Changes to a nanobody designed against Protein Syd

Target, Protein Syd from Alteromonadaceae: MENIVQQSLHKLMRDLQQAAASHPALMTTEFEAELASPCYVGNASQGEPCTWQPVPMEGEYTFANIENALHITLNEQFCKFFTTYWSFNLPVKAEQGNCELLQVCSEEDFERLQQNLIGHLLMKQRLKQPPTLFFGLTDEDDFILSVDNASGEVVLEQVGKLPTRCLAPDLATFIDGLTPAV

Starting nanobody, numbered sequentially along the chain: EVQLVESGGGLVEAGGSLRLSCVASGLTLSRYASAWFRQVPGQEREFVSHISWKGDRTYYADSVKGRFTISRDNAKNAMYLQMNELKPDDTAVYYCAAGSGDIFVAFVAEFYDFWGQGTQVTVSS

A model of the two together, with the target as the first chain:
């Protein structure tokens, strides 16, 4: 059964693809052969612009290694958000301004996400702060978007500090309010 | 062998400027996040600044925001820290670092795998 956050993400992907017809930069990124991303479309030379598309993530990708290592259960919407597609980051507009949703474009990128998430969670433990699960970047370089792991709420967080605002009751609801950043 | 080599440290009067350089060999900086940290003897290393592996996002400690600028030159495989309006409190050994530590762990020294030897910056009053 598909999680509601995946339905929200499918709609956002369709909206981005539709908007890219008149705003191709939304789905254009620099070609990097070493990434080995399935998302690249067509032929491109190293370092040149390349069109990309999201690709359904097939196979068994989970965060079980993190959950076991840290003795924590990660929010399900967060886990499904990162394991539904291979994709480059999503340029979007929220009510509060432009932001960028993280995605993973390759297996190496998924490993990098996990390393950074482990580091973030270990730092939260050292600081005696409740665990948060980052999923996006804002217009302000040191402000990020996270899921509060206990409540499932989407929060605005400054790196290294406690979250300051609740932006949505869950990740699916937050995504439903987004539009392409045209 | 991976090496990060800092240069540009020294003695400067308060209000002055210095530009630190860090040249990498044995790794390609554009594949890593890059950072500067500093340390005063007897204290933990303090985060100064970070530039993402794509080079499109920069982050600064509050104490240096507006005065310091991190940059990277991929053709030279080098990173830089432009330090303006220097204060005595900026006195420290400055280290360049590279690793997989993106913004989410940018402030955490142990998530940077490669470090320079450090360069002393001394700001006189």
């Amino acid at each position: 059964m598909e999680n509601i956050v995946q339905q929200s993400l499918h709609k956002l992907m369709r909206d981005l693809q539709q908007a890219a017809a008149s705003h191709p930069a939304l789905m254009t990124t620099e070609f990097e052969a070493e990434l080995a991303s399935p998302c690249y479309v067509g032929n491109a030379s190293q370092g040149e612009p390349c069109t990309w598309q999201p690709v359904p993530m097939e196979g068994e990708y989970t965060f079980a290694n993190i959950e076991n290592a840290l003795h924590i259960t990660l929010n399900e919407q967060f886990c499904k958000f990162f394991t539904t597609y291979w994709s480059f980051n999503l340029p979007v507009k929220a009510e509060q301004g432009n932001c960028e949703l993280l995605q993973v474009c390759s297996e190496e990128d998924f490993e990098r996400l996990q390393q950074n998430l482990i580091g973030h969670l270990l730092m939260k433990q050292r600081l005696k702060q409740p665990p948060t699960l980052f999923f996006g970047l804002t217009d302000e370089d040191d402000f990020i978007l996270s899921v509060d792991n206990a409540s499932g709420e989407v929060v605005l967080e400054q790196v290294g500090k406690l979250p300051t605002r609740c932006l949505a009751p869950d990740l699916a609801t937050f995504i439903d309010g987004l539009t392409p950043a045209v | 062998e991976v090496q990060l080599v800092e240069s540009g440290g020294g003695l400067v009067e308060a209000g002055g400027s210095l530009r630190l350089s860090c040249v990498a060999s044995g790794l390609t900086l554009s594949r890593y996040a890059s950072a500067w940290f500093r340390q005063v003897p007897g204290q933990e290393r303090e985060f100064v600044s970070h530039i993402s592996w794509k080079g499109d996002r920069t982050y600064y400690a509050d104490s240096v925001k507006g005065r310091f600028t991190i940059s990277r030159d991929n053709a030279k495989n080098a990173m830089y820290l432009q330090m303006n309006e220097l204060k005595p409190d900026d006195t420290a050994v400055y280290y360049c670092a590279a690793g997989s530590g993106d913004i989410f762990v940018a402030f955490v020294a142990e998530f940077y795998d490669f470090w320079g030897q450090g360069t002393q910056v001394t700001v006189s009053s």

All structures and binding effects described here were computed, and none was observed experimentally.

1. The first mutant combined T58I and Y59N in CDR2 with F111M in CDR3. The binder's Thr58 had made a backbone hydrogen bond to target Asp141, Tyr59 had rested on Asp141 and Asp142, and Phe111 on Gly119. Predicted binding was essentially unchanged, and the starting design was kept. Ile58 and Asn59 only grazed the aspartates, a loss perhaps offset by Met111 reaching target Gln115 and Asn116.

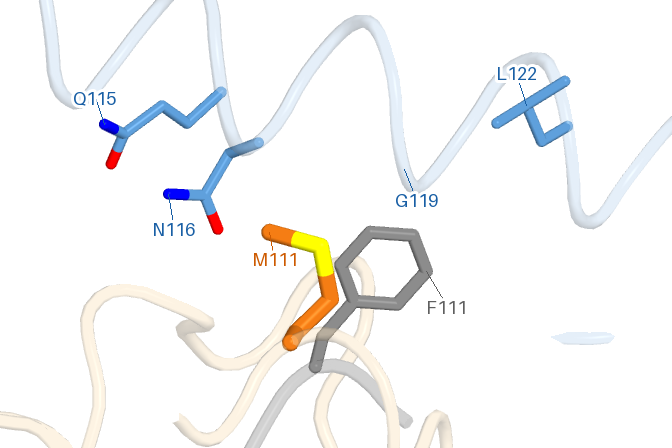
F111M near target Gln115, Asn116 and Gly119, with the old side chain gray, the new one orange and target residues blue. These views use one predicted model apiece and draw its polar contacts as dashes; the text follows the consensus of the predictions, so the two can differ.

2. W53R replaced a CDR2 tryptophan that brushed target Arg112, and S100T a CDR3 serine whose backbone bonded to target Asn116. Predicted binding improved, making this the best design so far. Neither new residue held a steady contact, so the contacts leave the gain unexplained.

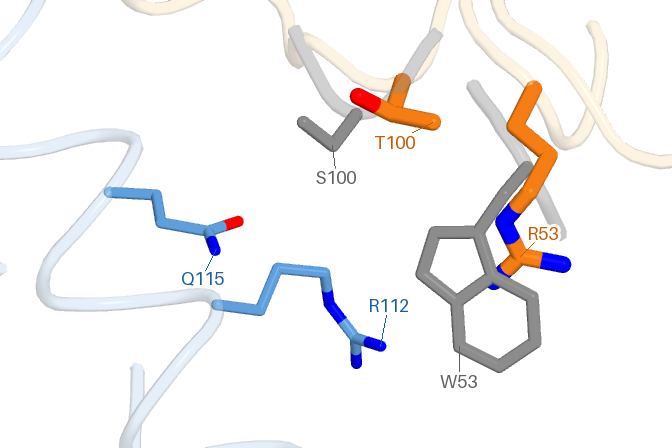
W53R and S100T with target Arg112 and Gln115.

3. F104I and V108Y altered CDR3, where Phe104 had sat against target Leu102, Phe134, Leu137 and Ile144, and Val108 against Met123. The pair was predicted to destabilize the complex and was dropped. Tyr108 retained Met123, while Ile104 gained His120 but lost both leucines. The binder's Arg57 also lost two hydrogen bonds. A short, branched side chain may fit the hydrophobic patch poorly.

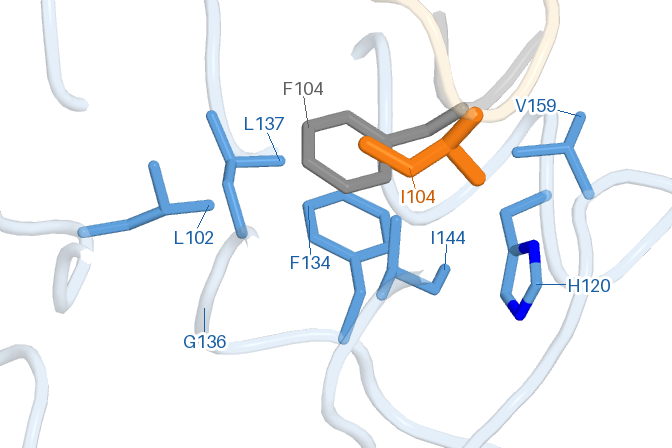
F104I among target Leu102, His120, Phe134, Leu137 and Ile144.

4. R57K, D102G and I103N came next. The binder's Arg57 had lain against target Leu137 and Asp141 and bonded to the backbone of Thr138, Glu140 and Asp141. Asp102 had made a backbone bond to target Asn116, and Ile103 had skimmed Leu137, Asp141 and Val159. Predicted binding was sharply reduced, and the mutant was discarded. No reliable pose emerged. Lysine cannot reproduce arginine's spread of hydrogen bonds, and glycine may have loosened CDR3.

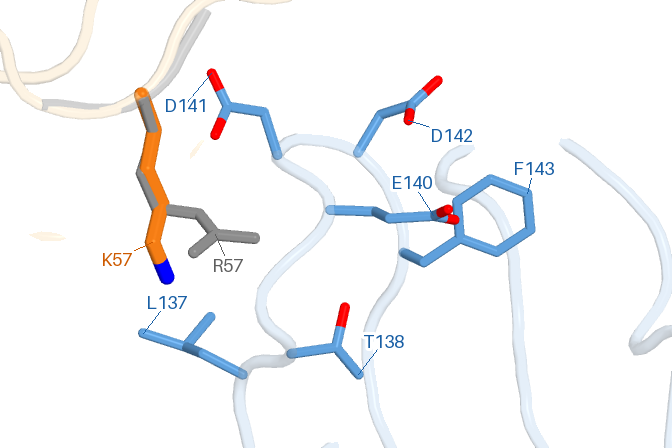
R57K, laid onto the earlier design's pose, near target Leu137, Thr138, Glu140 and Asp141.

5. Y59R replaced a tyrosine that contacted target Asp142 and Val159 and bonded to the latter's backbone; I103M replaced the lightly engaged isoleucine. The mutant was inferior by the score and was set aside. Arg59 formed a salt bridge with Asp142, and Met103 settled on Leu137. These gains apparently did not repay the hydrogen bonds lost at binder positions 57 and 59.

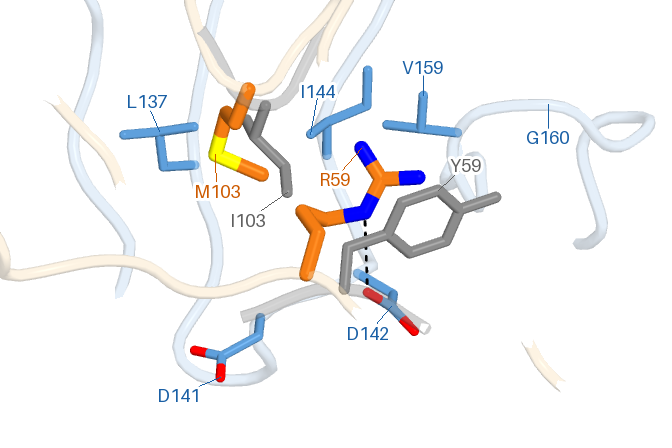
Y59R and I103M near target Leu137, Asp142 and Val159.

6. V105A and V108F exchanged CDR3 valines that had touched target Asn116, Gly119 and His120, and Met123, respectively. Predicted binding stayed about level, and neither change was adopted. Ala105 kept only Gly119, whereas Phe108 spread across Met123, Arg126 and Leu127, so lost and added packing may have cancelled.

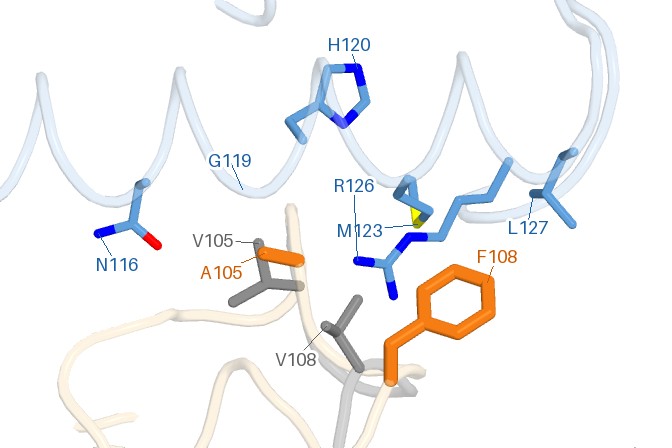
V105A and V108F beside target Gly119, His120, Met123, Arg126 and Leu127.

7. I103R and F104L changed adjacent CDR3 residues, one skimming target Leu137 and Val159, the other covering the patch around Phe134. The pair was expected to reduce affinity greatly and was rejected. The binder could not be placed with confidence. A charge beside this hydrophobic surface may have been costly, although the leucine could also have contributed.

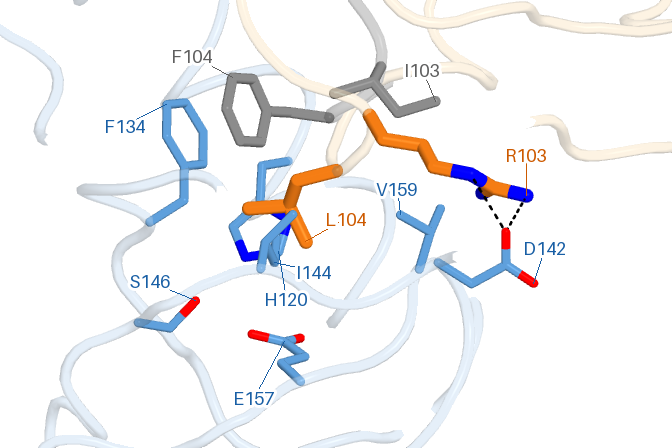
F104L and I103R near target Phe134, Ile144, Glu157 and Val159.

8. Y59L, I103L and F104P altered the tyrosine on target Asp142 and Val159 and the same CDR3 pair beside Leu137. Predicted binding was reduced, so the best design so far stood. Leu59 kept only Asp142, Leu103 met Val159, and Pro104 touched His120, Phe134 and Ile144. The binder's Asp102 lost its backbone bond to target Asn116, possibly because proline reshaped the loop.

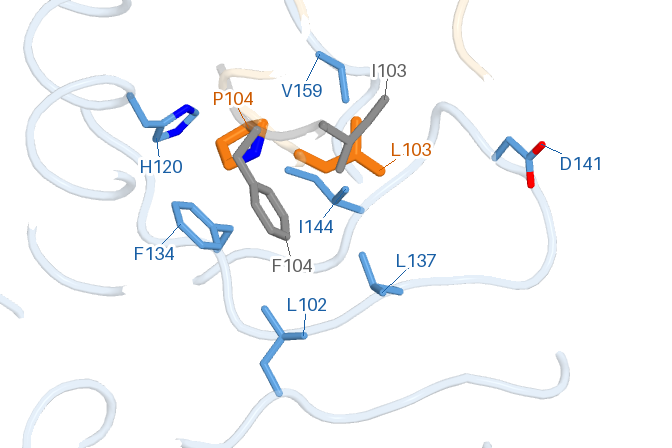
F104P and I103L near target His120, Phe134, Ile144 and Val159.

9. R53Y, I103P and F107L were combined. The binder's Arg53 had lacked a steady partner and Ile103 had made light contacts, while Phe107 in CDR3 had spanned target Met123, Leu127, Val159 and Gly160. The mutant was predicted to destabilize the complex severely and was not retained. Tyr53 reached Arg112, but Leu107 held only Val159, which Pro103 merely grazed. Losing the ring that bridged a target helix and loop was a plausible cause, as was distortion by proline.

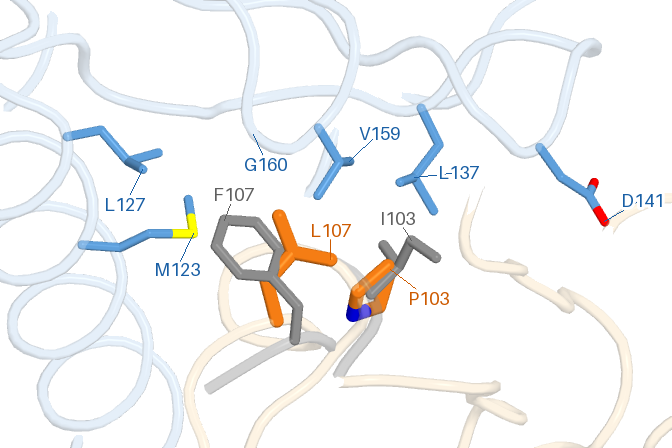
F107L and I103P near target Met123, Leu127, Val159 and Gly160.

10. F104M replaced the ring on the target's Phe134 patch, and V108Q the valine on Met123. The changes were expected to enhance affinity, and both were carried forward. Met104 packed against just Phe134 and Ile144, while Gln108 bonded to the backbone of target Gly119. That bond may have helped, and flexible methionine may fit the patch more easily than isoleucine, leucine or proline.

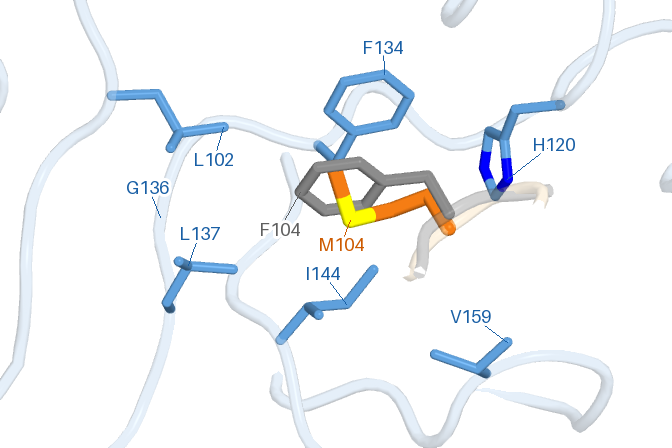
F104M among target Leu102, Phe134, Leu137 and Ile144.

11. T58I removed a threonine now bonded to target Asp141 through both backbone and side chain, and I103V shortened a residue skimming Leu137, Asp141, Ile144 and Val159. Predicted binding was reduced, and neither was kept. Val103 made the same light contacts, but Ile58 lost both bonds and neighboring Arg57 lost its hold on target Glu140 and Asp141. This suggested a cost in CDR2, although T58I had been tolerated in mutant 1.

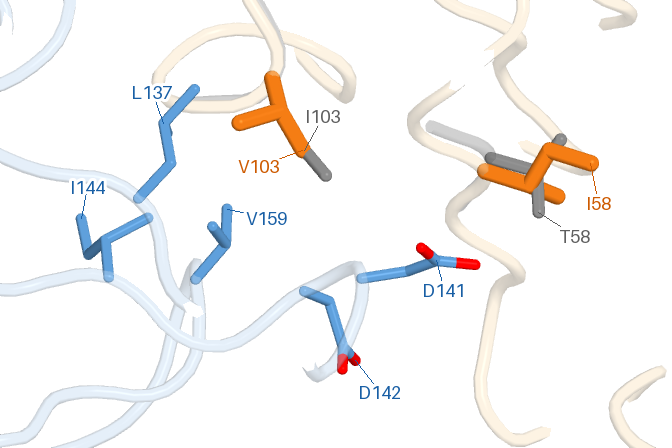
I103V and T58I near target Asp141, Asp142, Ile144 and Val159.

12. M104Y, F107G and Q108L changed three CDR3 residues: Met104 on target Phe134 and Ile144, Phe107 on Met123, Val159 and Gly160, and Gln108 bonded to Gly119. The mutant was inferior by the score and was dropped. Tyr104 regained Leu102 and Leu137, but Gly107 had no lasting contact and Leu108 only rested on Gly119. Removing the ring at 107 probably outweighed the added packing.

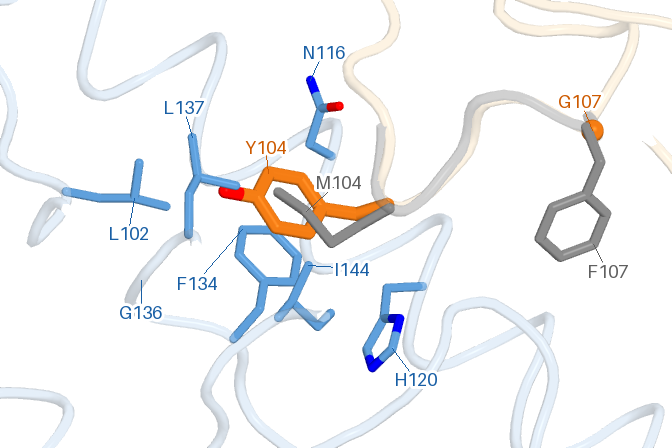
M104Y and F107G with target Leu102, Phe134, Leu137 and Ile144.

13. K54S, D56Y and T58V all lay in CDR2. Lys54 had brushed target Glu100, Asp56 had sat near that like charge, and Thr58 had bonded to Asp141. Predicted binding fell steeply, and the mutant was discarded. Ser54 had no partner, Tyr56 and Val58 met Asp141 without hydrogen bonds, and the binder's Arg53 lost a salt bridge to target Glu32. Shedding polar contacts on this acidic surface likely outweighed any relief of repulsion.

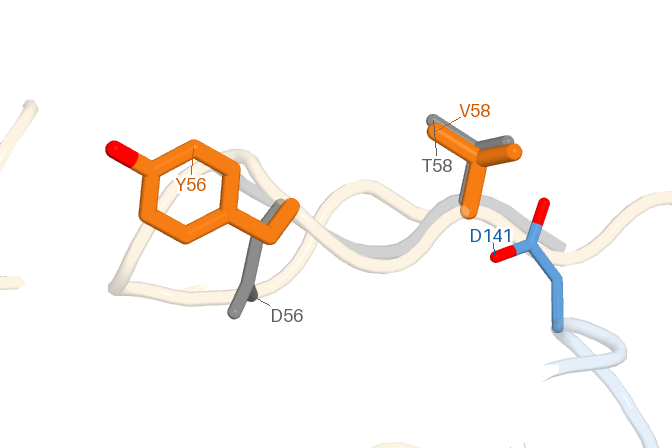
T58V and D56Y beside target Asp141.

14. T58M and I103A again changed the threonine bonded to target Asp141 and the isoleucine skimming Leu137, Ile144 and Val159. They were predicted to destabilize the complex strongly and were rejected. Met58 preserved the backbone bond but not the hydroxyl's, and Ala103 only grazed Ile144 and Val159. Such modest contact losses hardly explained the drop; Ile103 may have supported the shape of CDR3.

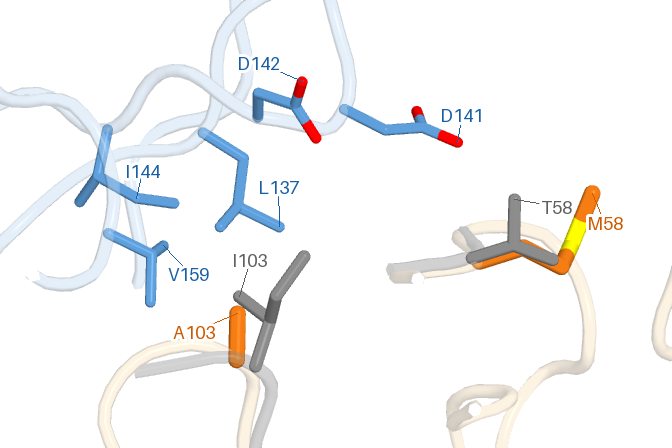
I103A and T58M near target Asp141, Ile144 and Val159.

15. T100N, F107Y and F111V were made in CDR3. Thr100 had brushed target Arg112 and Asn116, Phe107 had covered Met123, Val159 and Gly160, and Phe111 had lain on Gln115, Asn116 and Gly119. Predicted binding improved, giving a new best design so far. Tyr107 preserved the ring's contacts, and Val111 no longer held the target. Asn100 bonded to Arg112, Gln115 and Asn116, a plausible source of the gain.

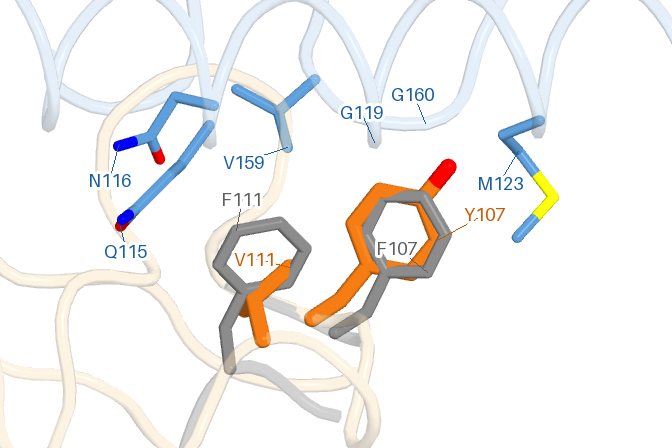
F107Y and F111V near target Asn116, Gly119, Met123 and Val159.

16. Y59L, N100S and Q108V replaced residues hydrogen-bonded, respectively, to target Val159, to Arg112, Gln115 and Asn116, and to Gly119. The mutant was expected to enhance affinity and was adopted. Leu59 packed against Asp142 and Val159, Ser100 kept the backbone bond to Asn116, and Val108 lay on Gly119 and Met123. New salt bridges, from binder Arg57 to target Glu100 and binder Asp102 to target Arg112, may have outweighed the lost hydrogen bonds.

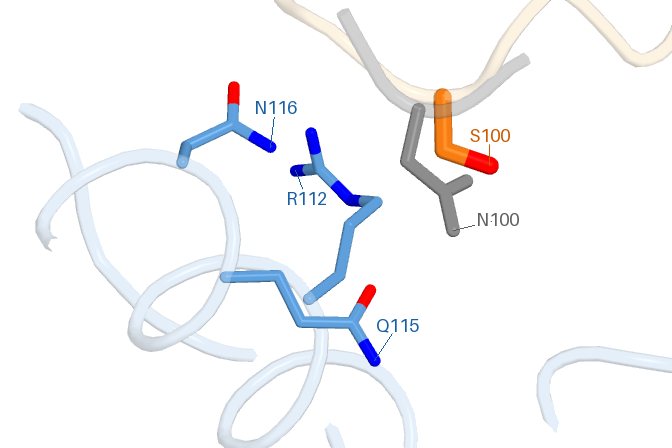
N100S beside target Arg112, Gln115 and Asn116.

Mutant 16 was the best overall, with a confidently modelled interface and predicted binding far above the start. Positions 100 and 108 had reverted, leaving W53R, Y59L, F104M, F107Y and F111V.

Final nanobody: EVQLVESGGGLVEAGGSLRLSCVASGLTLSRYASAWFRQVPGQEREFVSHISRKGDRTLYADSVKGRFTISRDNAKNAMYLQMNELKPDDTAVYYCAAGSGDIMVAYVAEVYDFWGQGTQVTVSS

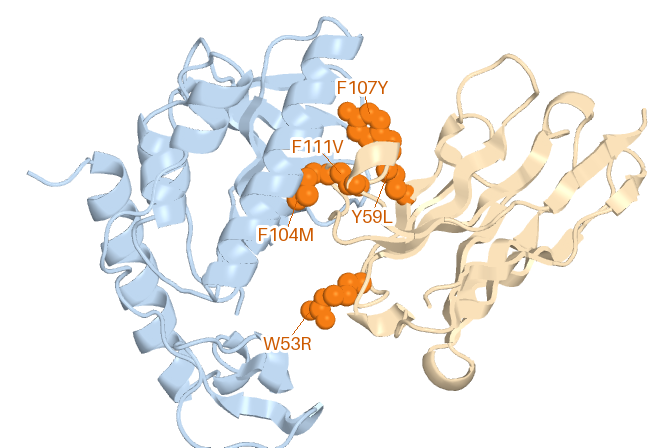
The final complex, with the target pale blue, the binder pale orange and side chains differing from the start as orange spheres.

The predictions favored a hydrophobic CDR3 core: methionine at 104 on target Phe134 and Ile144, an aromatic ring at 107 across Met123, Val159 and Gly160, and valines at 105 and 108 along the helix bearing Gly119. Around it they favored polar partners: binder Arg57 and Thr58 at target Asp141, and binder positions 100 and 102 bonded to Asn116. Complementary charges completed the rim, with binder Arg31, Arg53, Asp62, Lys65, Asp102 and Glu110 facing target Glu34, Glu32, Lys161, Asp142, Arg112 and Arg126, respectively.

The predictions argued against replacing Ile103, despite its light contacts, since every mutant doing so ranked lower. They also disfavored losing the ring at 107 and placing isoleucine, leucine or proline at 104, and hydrophobic replacements for Thr58 never came out ahead. Because changes were always made in groups, these preferences remained inferences.